The starting design is a nanobody that lies across a helical, largely hydrophobic patch of its target, a VapC family toxin from a Candidatus Diapherotrites archaeon. All structures and outcomes here come from computational prediction, and real binding may differ.

Target: MTCLESDFLIALMHKDAEAVQKFLNLEKGSLPLCITPITAAELFHGAFKSKNPSELEKVESVLSALGFLYFDFLSAKYCGSIMAFLDKAGHIGDLDTLTGAICARYGETLVTKNIKHFSKIKNLKIETW

Starting nanobody: QVQLVESGGGSVQAGGSLRLSCAASGYRRNPRSMAWFRQAPGKGDERVAVIVPMFGITNYADSVKGRFTISQDNAKNTVYLQMNSLKPEDTALYYCASKSPLRRGEYEINWGQGTQVTVSS

Folding the sequences together gives this model.
């Protein structure tokens, strides 16, 4: 599967030309597209912060069209391992750590522009746009 | 069960216009994408247009850019293909397809039966 990070989804919702082209290339492919619960929570946070009911409907529409990578027991173990490593290599924030841990646990590629943070996570495959 | 039904095909002279419709029913979840394909006699399938409803994204094959427009009416569960400046080489069976989400990011592809478009010189 290919996992879509919040920054990519936000860029798509704004019809950023580079994000649109990346998505169209992914859509041609056979791999399922998915998100993490962290990405879902970040989109919902933005929608509720806007206090605009149409933003909430947009987020729900996007989420209904994508697969979901759940935070399971192995995700928690991966997250703990990554956090212990980052104590030495430099922290990237709890939400990014959780997102990266889920993707790494499932062996999925993460689409993001935040290479600085996510490149610190061992065995995480990253594609940018 | 998802069903896709095309309409609006027919015969037209070169330079003319047609509007195809693809009426959909039976979705469990909103489709991720919908597309128009065509199959000309003796040729393979070509995806001429795609729409991604959740982002409002559209894309076109180079062969039809500037002449064809894909659109949707959410209230009617219908996707349209407006075909302008038609050429004899646009003669084909036109059919719609949708990618509907299943589980774990998987999807199924649903196909319509198609509607014939014939463009005479």
């Amino acid at each position: 599967m290919t996992c879509l990070e919040s920054d990519f989804l936000i860029a798509l919702m704004h019809k950023d030309a580079e994000a649109v082209q990346k998505f169209l290339n992914l859509e041609k492919g056979s791999l399922p597209l998915c998100i993490t619960p962290i990405t879902a929570a970040e989109l919902f946070h933005g929608a509720f912060k806007s206090k605009n009911p149409s933003e909430l409907e947009k987020v729900e529409s996007v989420l209904s069209a994508l697969g979901f990578l759940y935070f399971d027991f192995l995700s928690a173990k991966y997250c703990g391992s990554i956090m212990a490593f980052l104590d030495k290599a430099g922290h990237i924030g709890d939400l990014d750590t959780l997102t990266g841990a889920i993707c790494a646990r499932y062996g999925e590629t993460l689409v993001t522009k935040n290479i600085k943070h996510f490149s610190k996570i061992k065995n995480l495959k990253i594609e940018t746009w | 069960q998802v069903q896709l039904v095309e309409s609006g095909g027919g015969s037209v002279q070169a330079g003319g216009s047609l509007r195809l419709s693809c009426a959909a029913s039976g979705y469990r979840r909103n489709p991720r994408s919908m597309a128009w394909f065509r199959q000309a006699p003796g040729k393979g399938d070509e995806r001429v247009a795609v729409i991604v409803p959740m982002f409002g994204i559209t894309n076109y094959a180079d062969s039809v850019k500037g002449r064809f427009t894909i659109s949707q009416d959410n209230a009617k569960n219908t996707v349209y293909l407006q075909m302008n400046s038609l050429k004899p080489e646009d003669t084909a069976l036109y059919y719609c397809a949708s990618k509907s989400p299943l589980r774990r990011g998987e999807y199924e592809i649903n196909w319509g039966q198609g509607t014939q478009v014939t463009v005479s010189s």

Numbering is sequential along each chain, and substitutions are always in the binder. In CDR2, M54, F55 and I57 cover target helix residues including L12, M13, V20, F23 and V62. Binder R32 and S33 (CDR1) and K99 (CDR3) converge on target E27, while binder Y107 meets target loop residue S30.

## Step 1

Q: What do N59→S in CDR2 and R104→K in CDR3 do?

A: Predicted affinity is essentially unchanged, and the starting design stays. Serine touches target L24 as asparagine did, and lysine, like arginine, only grazes the target.

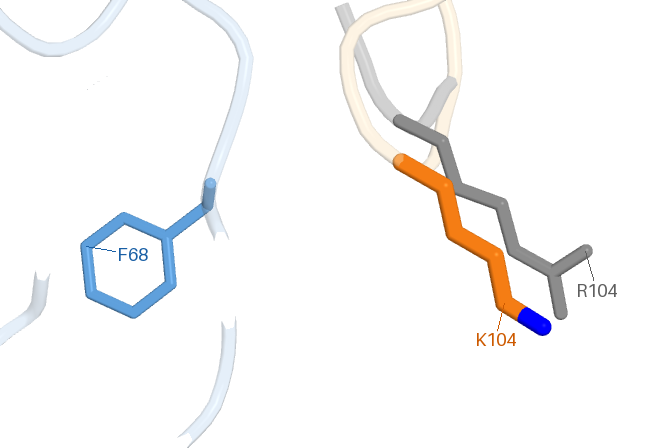
R104→K near target F68, with the old side chain gray, the new one orange and target residues blue. Throughout, dashed lines are the polar contacts of just the one model drawn; a bond that most other predictions lack is treated as absent in the text.

## Step 2

Q: How do K99→H and G105→D in CDR3 fare?

A: The calculation disfavors them. Binder K99 formed a salt bridge and a backbone hydrogen bond with target E27. Histidine, shorter and mostly uncharged, makes neither, which probably outweighs the aspartate's contact with target M1.

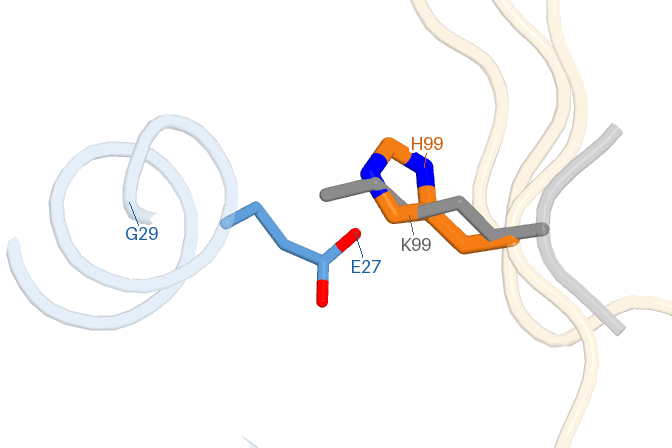
K99→H with target E27 and G29.

## Step 3

Q: What follows from R104→F, G105→Y and E106→V in CDR3?

A: The modelled interface deteriorates. Phenylalanine reaches target F68 and Y70, tyrosine reaches target M1 and L69, and valine makes no lasting contact. Binder Y107 also switches hydrogen-bond partners. These contacts do not explain the decline.

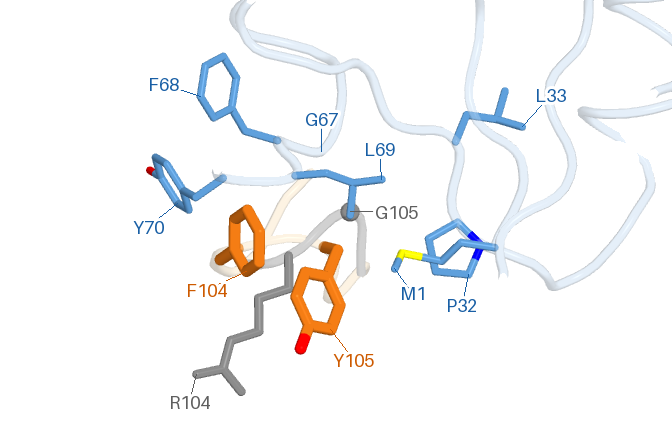
G105→Y and R104→F with target M1, P32 and G67 through Y70.

## Step 4

Q: What happens with G105→N and Y107→L in CDR3?

A: Predicted affinity rises, making this the best design so far. Leucine gives up tyrosine's hydrogen bond to the backbone of target S30 but rests against both S30 and P32, a plausible nonpolar fit. Asparagine reaches target M1, and binder G56 gains a backbone hydrogen bond to target K15. Both substitutions carry forward and share the credit.

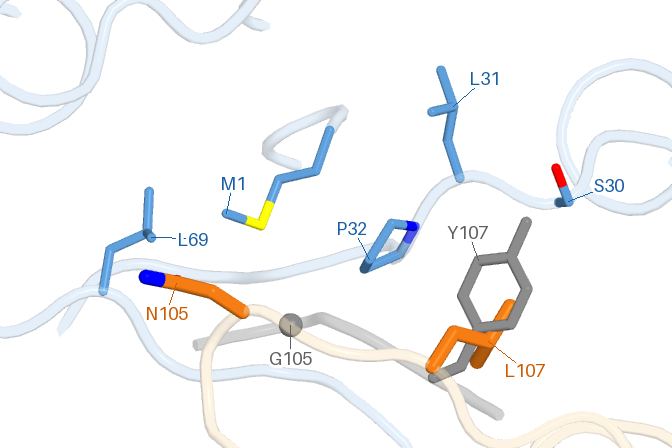
G105→N and Y107→L near target M1, S30 and P32, with the old binder laid onto the new pose.

## Step 5

Q: What about I57→L in CDR2 with L107→Y in CDR3?

A: The pair is computed to be strongly unfavorable. Position 57 trades target L24 for K15 and F23, while the restored tyrosine sits toward target L33 and away from S30. Binder G56 loses its bond to target K15, so both loops may be seated less well.

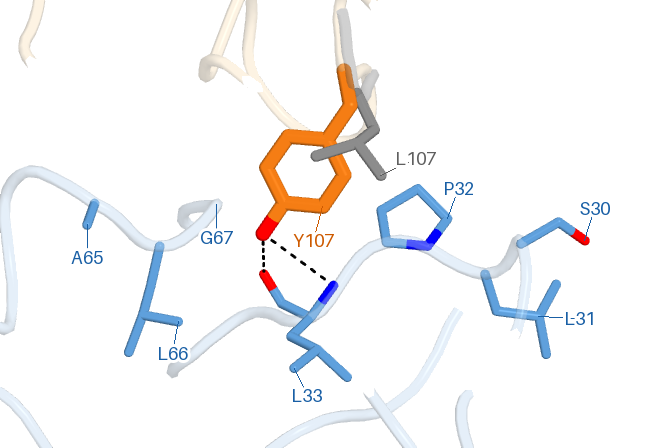
L107→Y with target S30 through L33 and A65 through G67.

## Step 6

Q: How do F55→W in CDR2 and L107→I in CDR3 compare with the best design so far?

A: Predicted affinity falls sharply. Tryptophan meets the same target residues as phenylalanine (L9, L12, M13, F23 and V62), but its bulk may crowd its neighbor, binder M54, which loses target F23. Isoleucine keeps target P32 but loses S30.

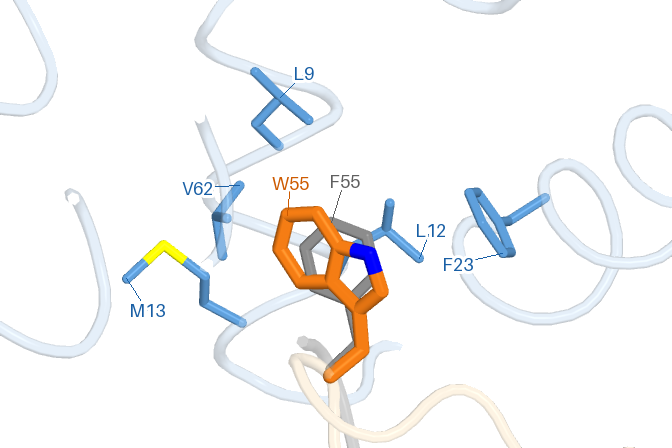
F55→W among target L9, L12, M13, F23 and V62.

## Step 7

Q: What comes of K99→G and L107→M in CDR3?

A: They are heavily disfavored by the calculation, which finds no reliable placement for the binder. Glycine cannot supply lysine's bonds to target E27 and G29, a likely cost, though replacing the leucine beside target P32 may matter too.

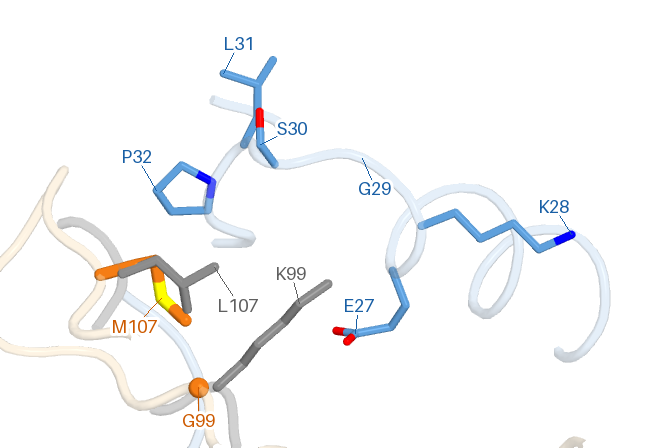
L107→M and K99→G with target E27 through P32.

## Step 8

Q: Where do F55→W and N59→W in CDR2, with L107→M in CDR3, lead?

A: The modelled interface deteriorates badly. Neither tryptophan gains a target partner over the residue it replaces, and methionine holds target P32 without S30. This echoes step 6, but the causes remain entangled.

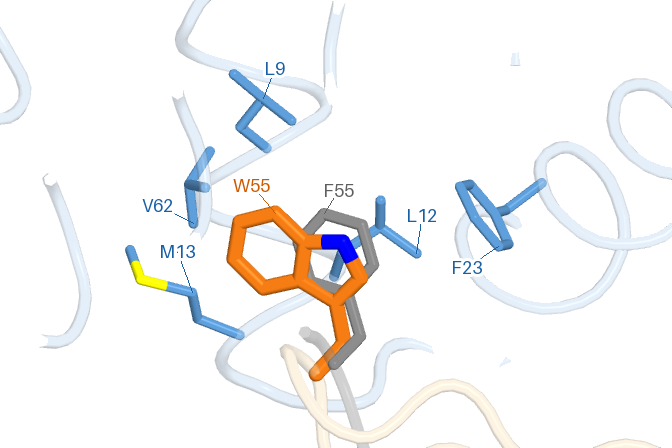
F55→W beside target L9, L12, M13, F23 and V62.

## Step 9

Q: What is the effect of I57→E and N59→M in CDR2?

A: Predicted affinity falls steeply. Glutamate forms a salt bridge with target K15 but loses isoleucine's contact with target L24, while methionine spans target L24 and K28. Placing a charge against nonpolar target V20 may cost more than the bridge returns.

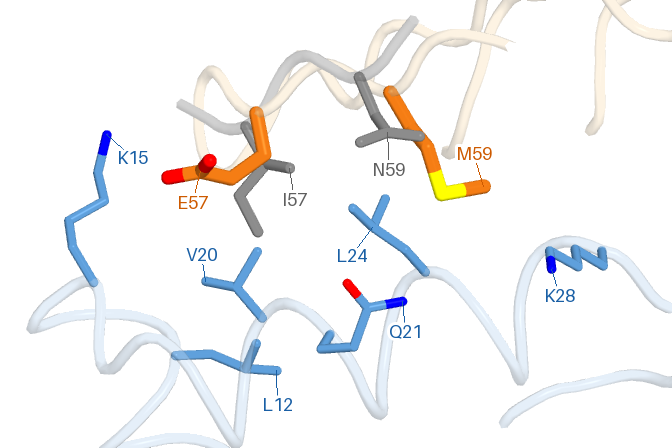
I57→E and N59→M with target K15, V20, L24 and K28.

## Step 10

Q: How does the design respond to N105→I and L107→F in CDR3?

A: The result is computed to be highly unfavorable. Isoleucine adds target L69 to the existing M1 contact, and phenylalanine exchanges target S30 for L31 while keeping P32. The contacts offer no clear reason for so large a drop.

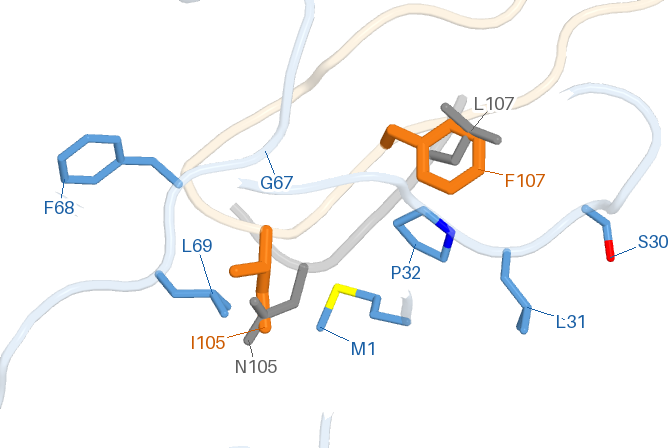
N105→I and L107→F with target M1, S30 through P32 and L69.

## Step 11

Q: What do F55→Y and I57→Y in CDR2 bring?

A: The calculation strongly disfavors them and cannot settle on a trustworthy pose. Both original side chains lay on hydrophobic target surface, around F23 and V20 respectively. Tyrosine adds bulk and a hydroxyl that may find no partner there.

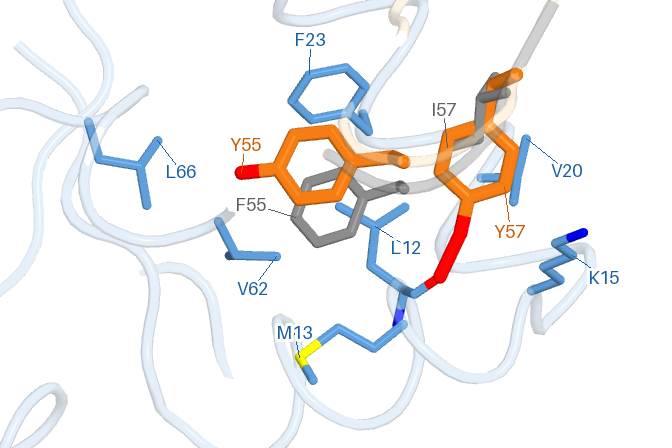
F55→Y and I57→Y with target L12, M13, V20, F23 and V62.

## Step 12

Q: What happens with R32→L in CDR1 and M54→A in CDR2?

A: The modelled interface improves, and both join the best design so far. Leucine gives up arginine's salt bridge to target E27 and lies against target F23 and L33. Alanine keeps only target V62, withdrawing from F23, A65 and L66, and perhaps makes room for the leucine. Binder R104 now reaches target Y106 and forms a salt bridge with target E108.

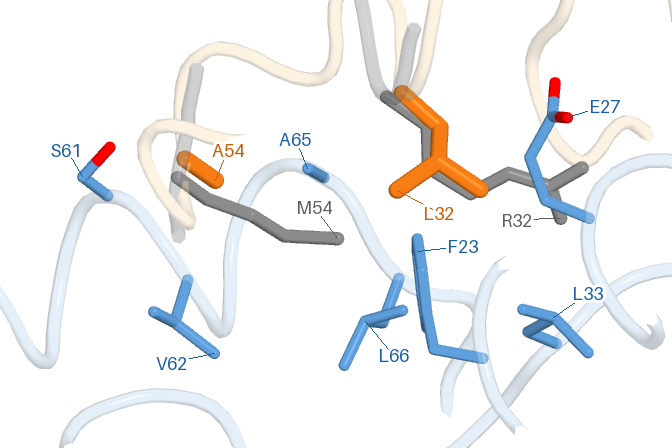
R32→L and M54→A with target F23, E27, L33 and V62.

## Step 13

Q: How do L32→G in CDR1, with A54→P and F55→Y in CDR2, turn out?

A: Predicted affinity falls a long way. Glycine abandons target F23 and L33, proline adds target S61, and tyrosine loses target L9. Lost hydrophobic cover and a poorly accommodated hydroxyl are both plausible causes.

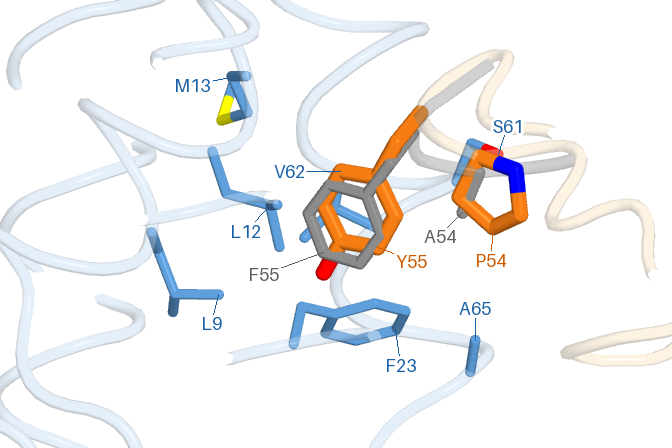
F55→Y and A54→P with target L9, F23, S61 and V62.

## Step 14

Q: What results from L32→N, G56→P and R104→K, one in each CDR?

A: The combination is computed to be unfavorable, and the pose shifts. Asparagine leaves target F23 and L33, and proline loses glycine's backbone bond to target K15. Lysine moves to target Y70, giving up the E108 salt bridge that arginine lacked in step 1. Any of these losses could contribute.

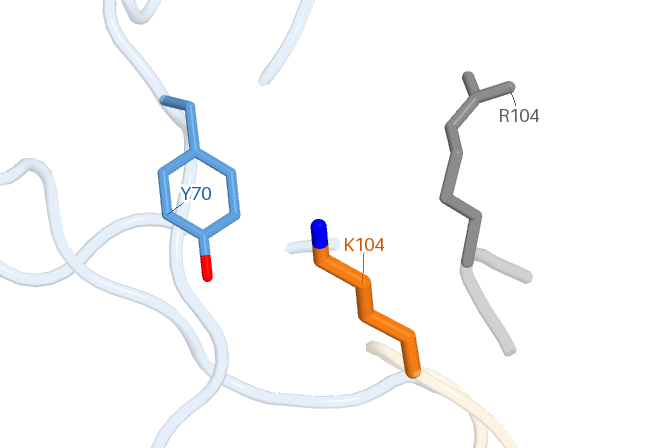
R104→K near target Y70, with the old binder laid onto the new pose.

## Step 15

Q: What about N30→P, F55→L and P101→I, again one in each CDR?

A: The calculation favors them, and all three enter the best design so far. Leucine retains target L12, M13, F23 and V62, loses L9 and adds a backbone hydrogen bond to target K15. Isoleucine keeps target L66 and trades G67 for the more hydrophobic P32 and L33. The new proline only skims target S64 and A65. Closer nonpolar fit may explain the gain, which comes despite binder K99 losing its salt bridge and binder L32 losing target F23.

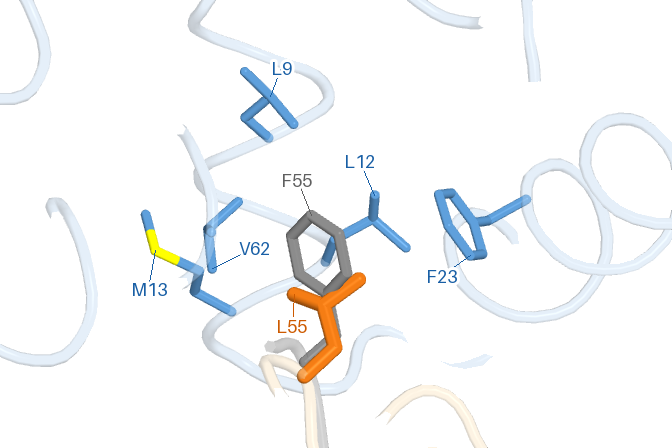
F55→L with target L9, L12, M13, F23 and V62.

## Step 16

Q: What do P30→I and P31→W in CDR1 change?

A: Predicted affinity holds about level, so neither is kept. Isoleucine settles against target S64 and A65, while tryptophan hardly reaches the target. Binder K99 regains its salt bridge, but binder R29 loses hydrogen bonds to the backbone of target S64 and L66, so the changes may cancel.

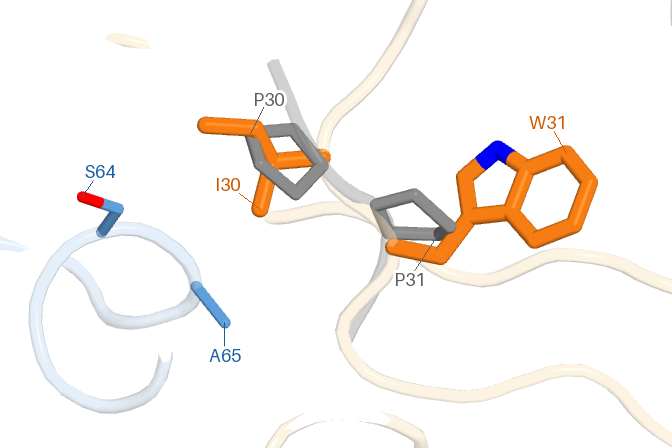
P30→I and P31→W with target S64 and A65.

## What this target wants

The overall best design comes from step 15 and carries N30→P, R32→L, M54→A, F55→L, P101→I, G105→N and Y107→L. Its predicted affinity is far above that of the start, and its interface is modelled with confidence.

Final nanobody: QVQLVESGGGSVQAGGSLRLSCAASGYRRPPLSMAWFRQAPGKGDERVAVIVPALGITNYADSVKGRFTISQDNAKNTVYLQMNSLKPEDTALYYCASKSILRRNELEINWGQGTQVTVSS

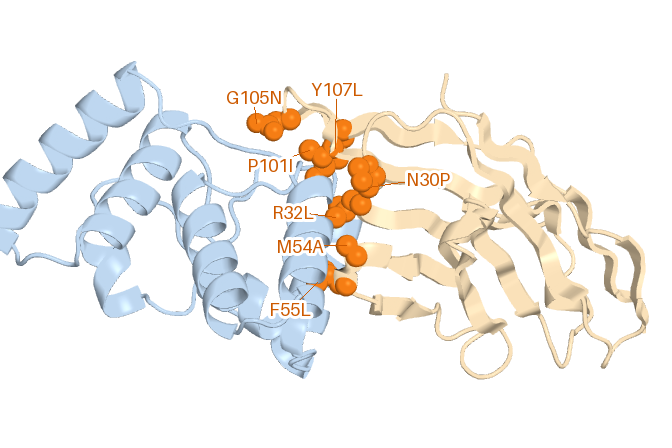
The whole final complex, with the target pale blue, the binder pale orange and side chains that differ from the start as orange spheres.

Because substitutions came in groups, preferences at single positions are inferences. The predictions favor moderately sized aliphatic side chains on the hydrophobic surface: binder L55 against target L12, M13, F23 and V62, and binder I57 against target V20 and L24, with a small A54 alongside. Around the target's S30 to L33 loop, they favor binder L32, I101 and L107.

Polar contacts frame this core. Binder S33 and framework R47 engage target E27, and binder K99 bonds to the backbone of target E27 and G29. The backbone of binder L55 and G56 holds target K15, while binder R29 and N105 bond to the backbone along target S64 to F68.

The predictions disfavor designs with tryptophan or tyrosine at binder position 55, a replacement for I57, K99 or L107, glycine or asparagine at 32, or proline at 56. Extra bulk or an extra salt bridge does not reliably raise predicted affinity, and the calculation seems to prefer a snug nonpolar fit with the backbone hydrogen bonds intact.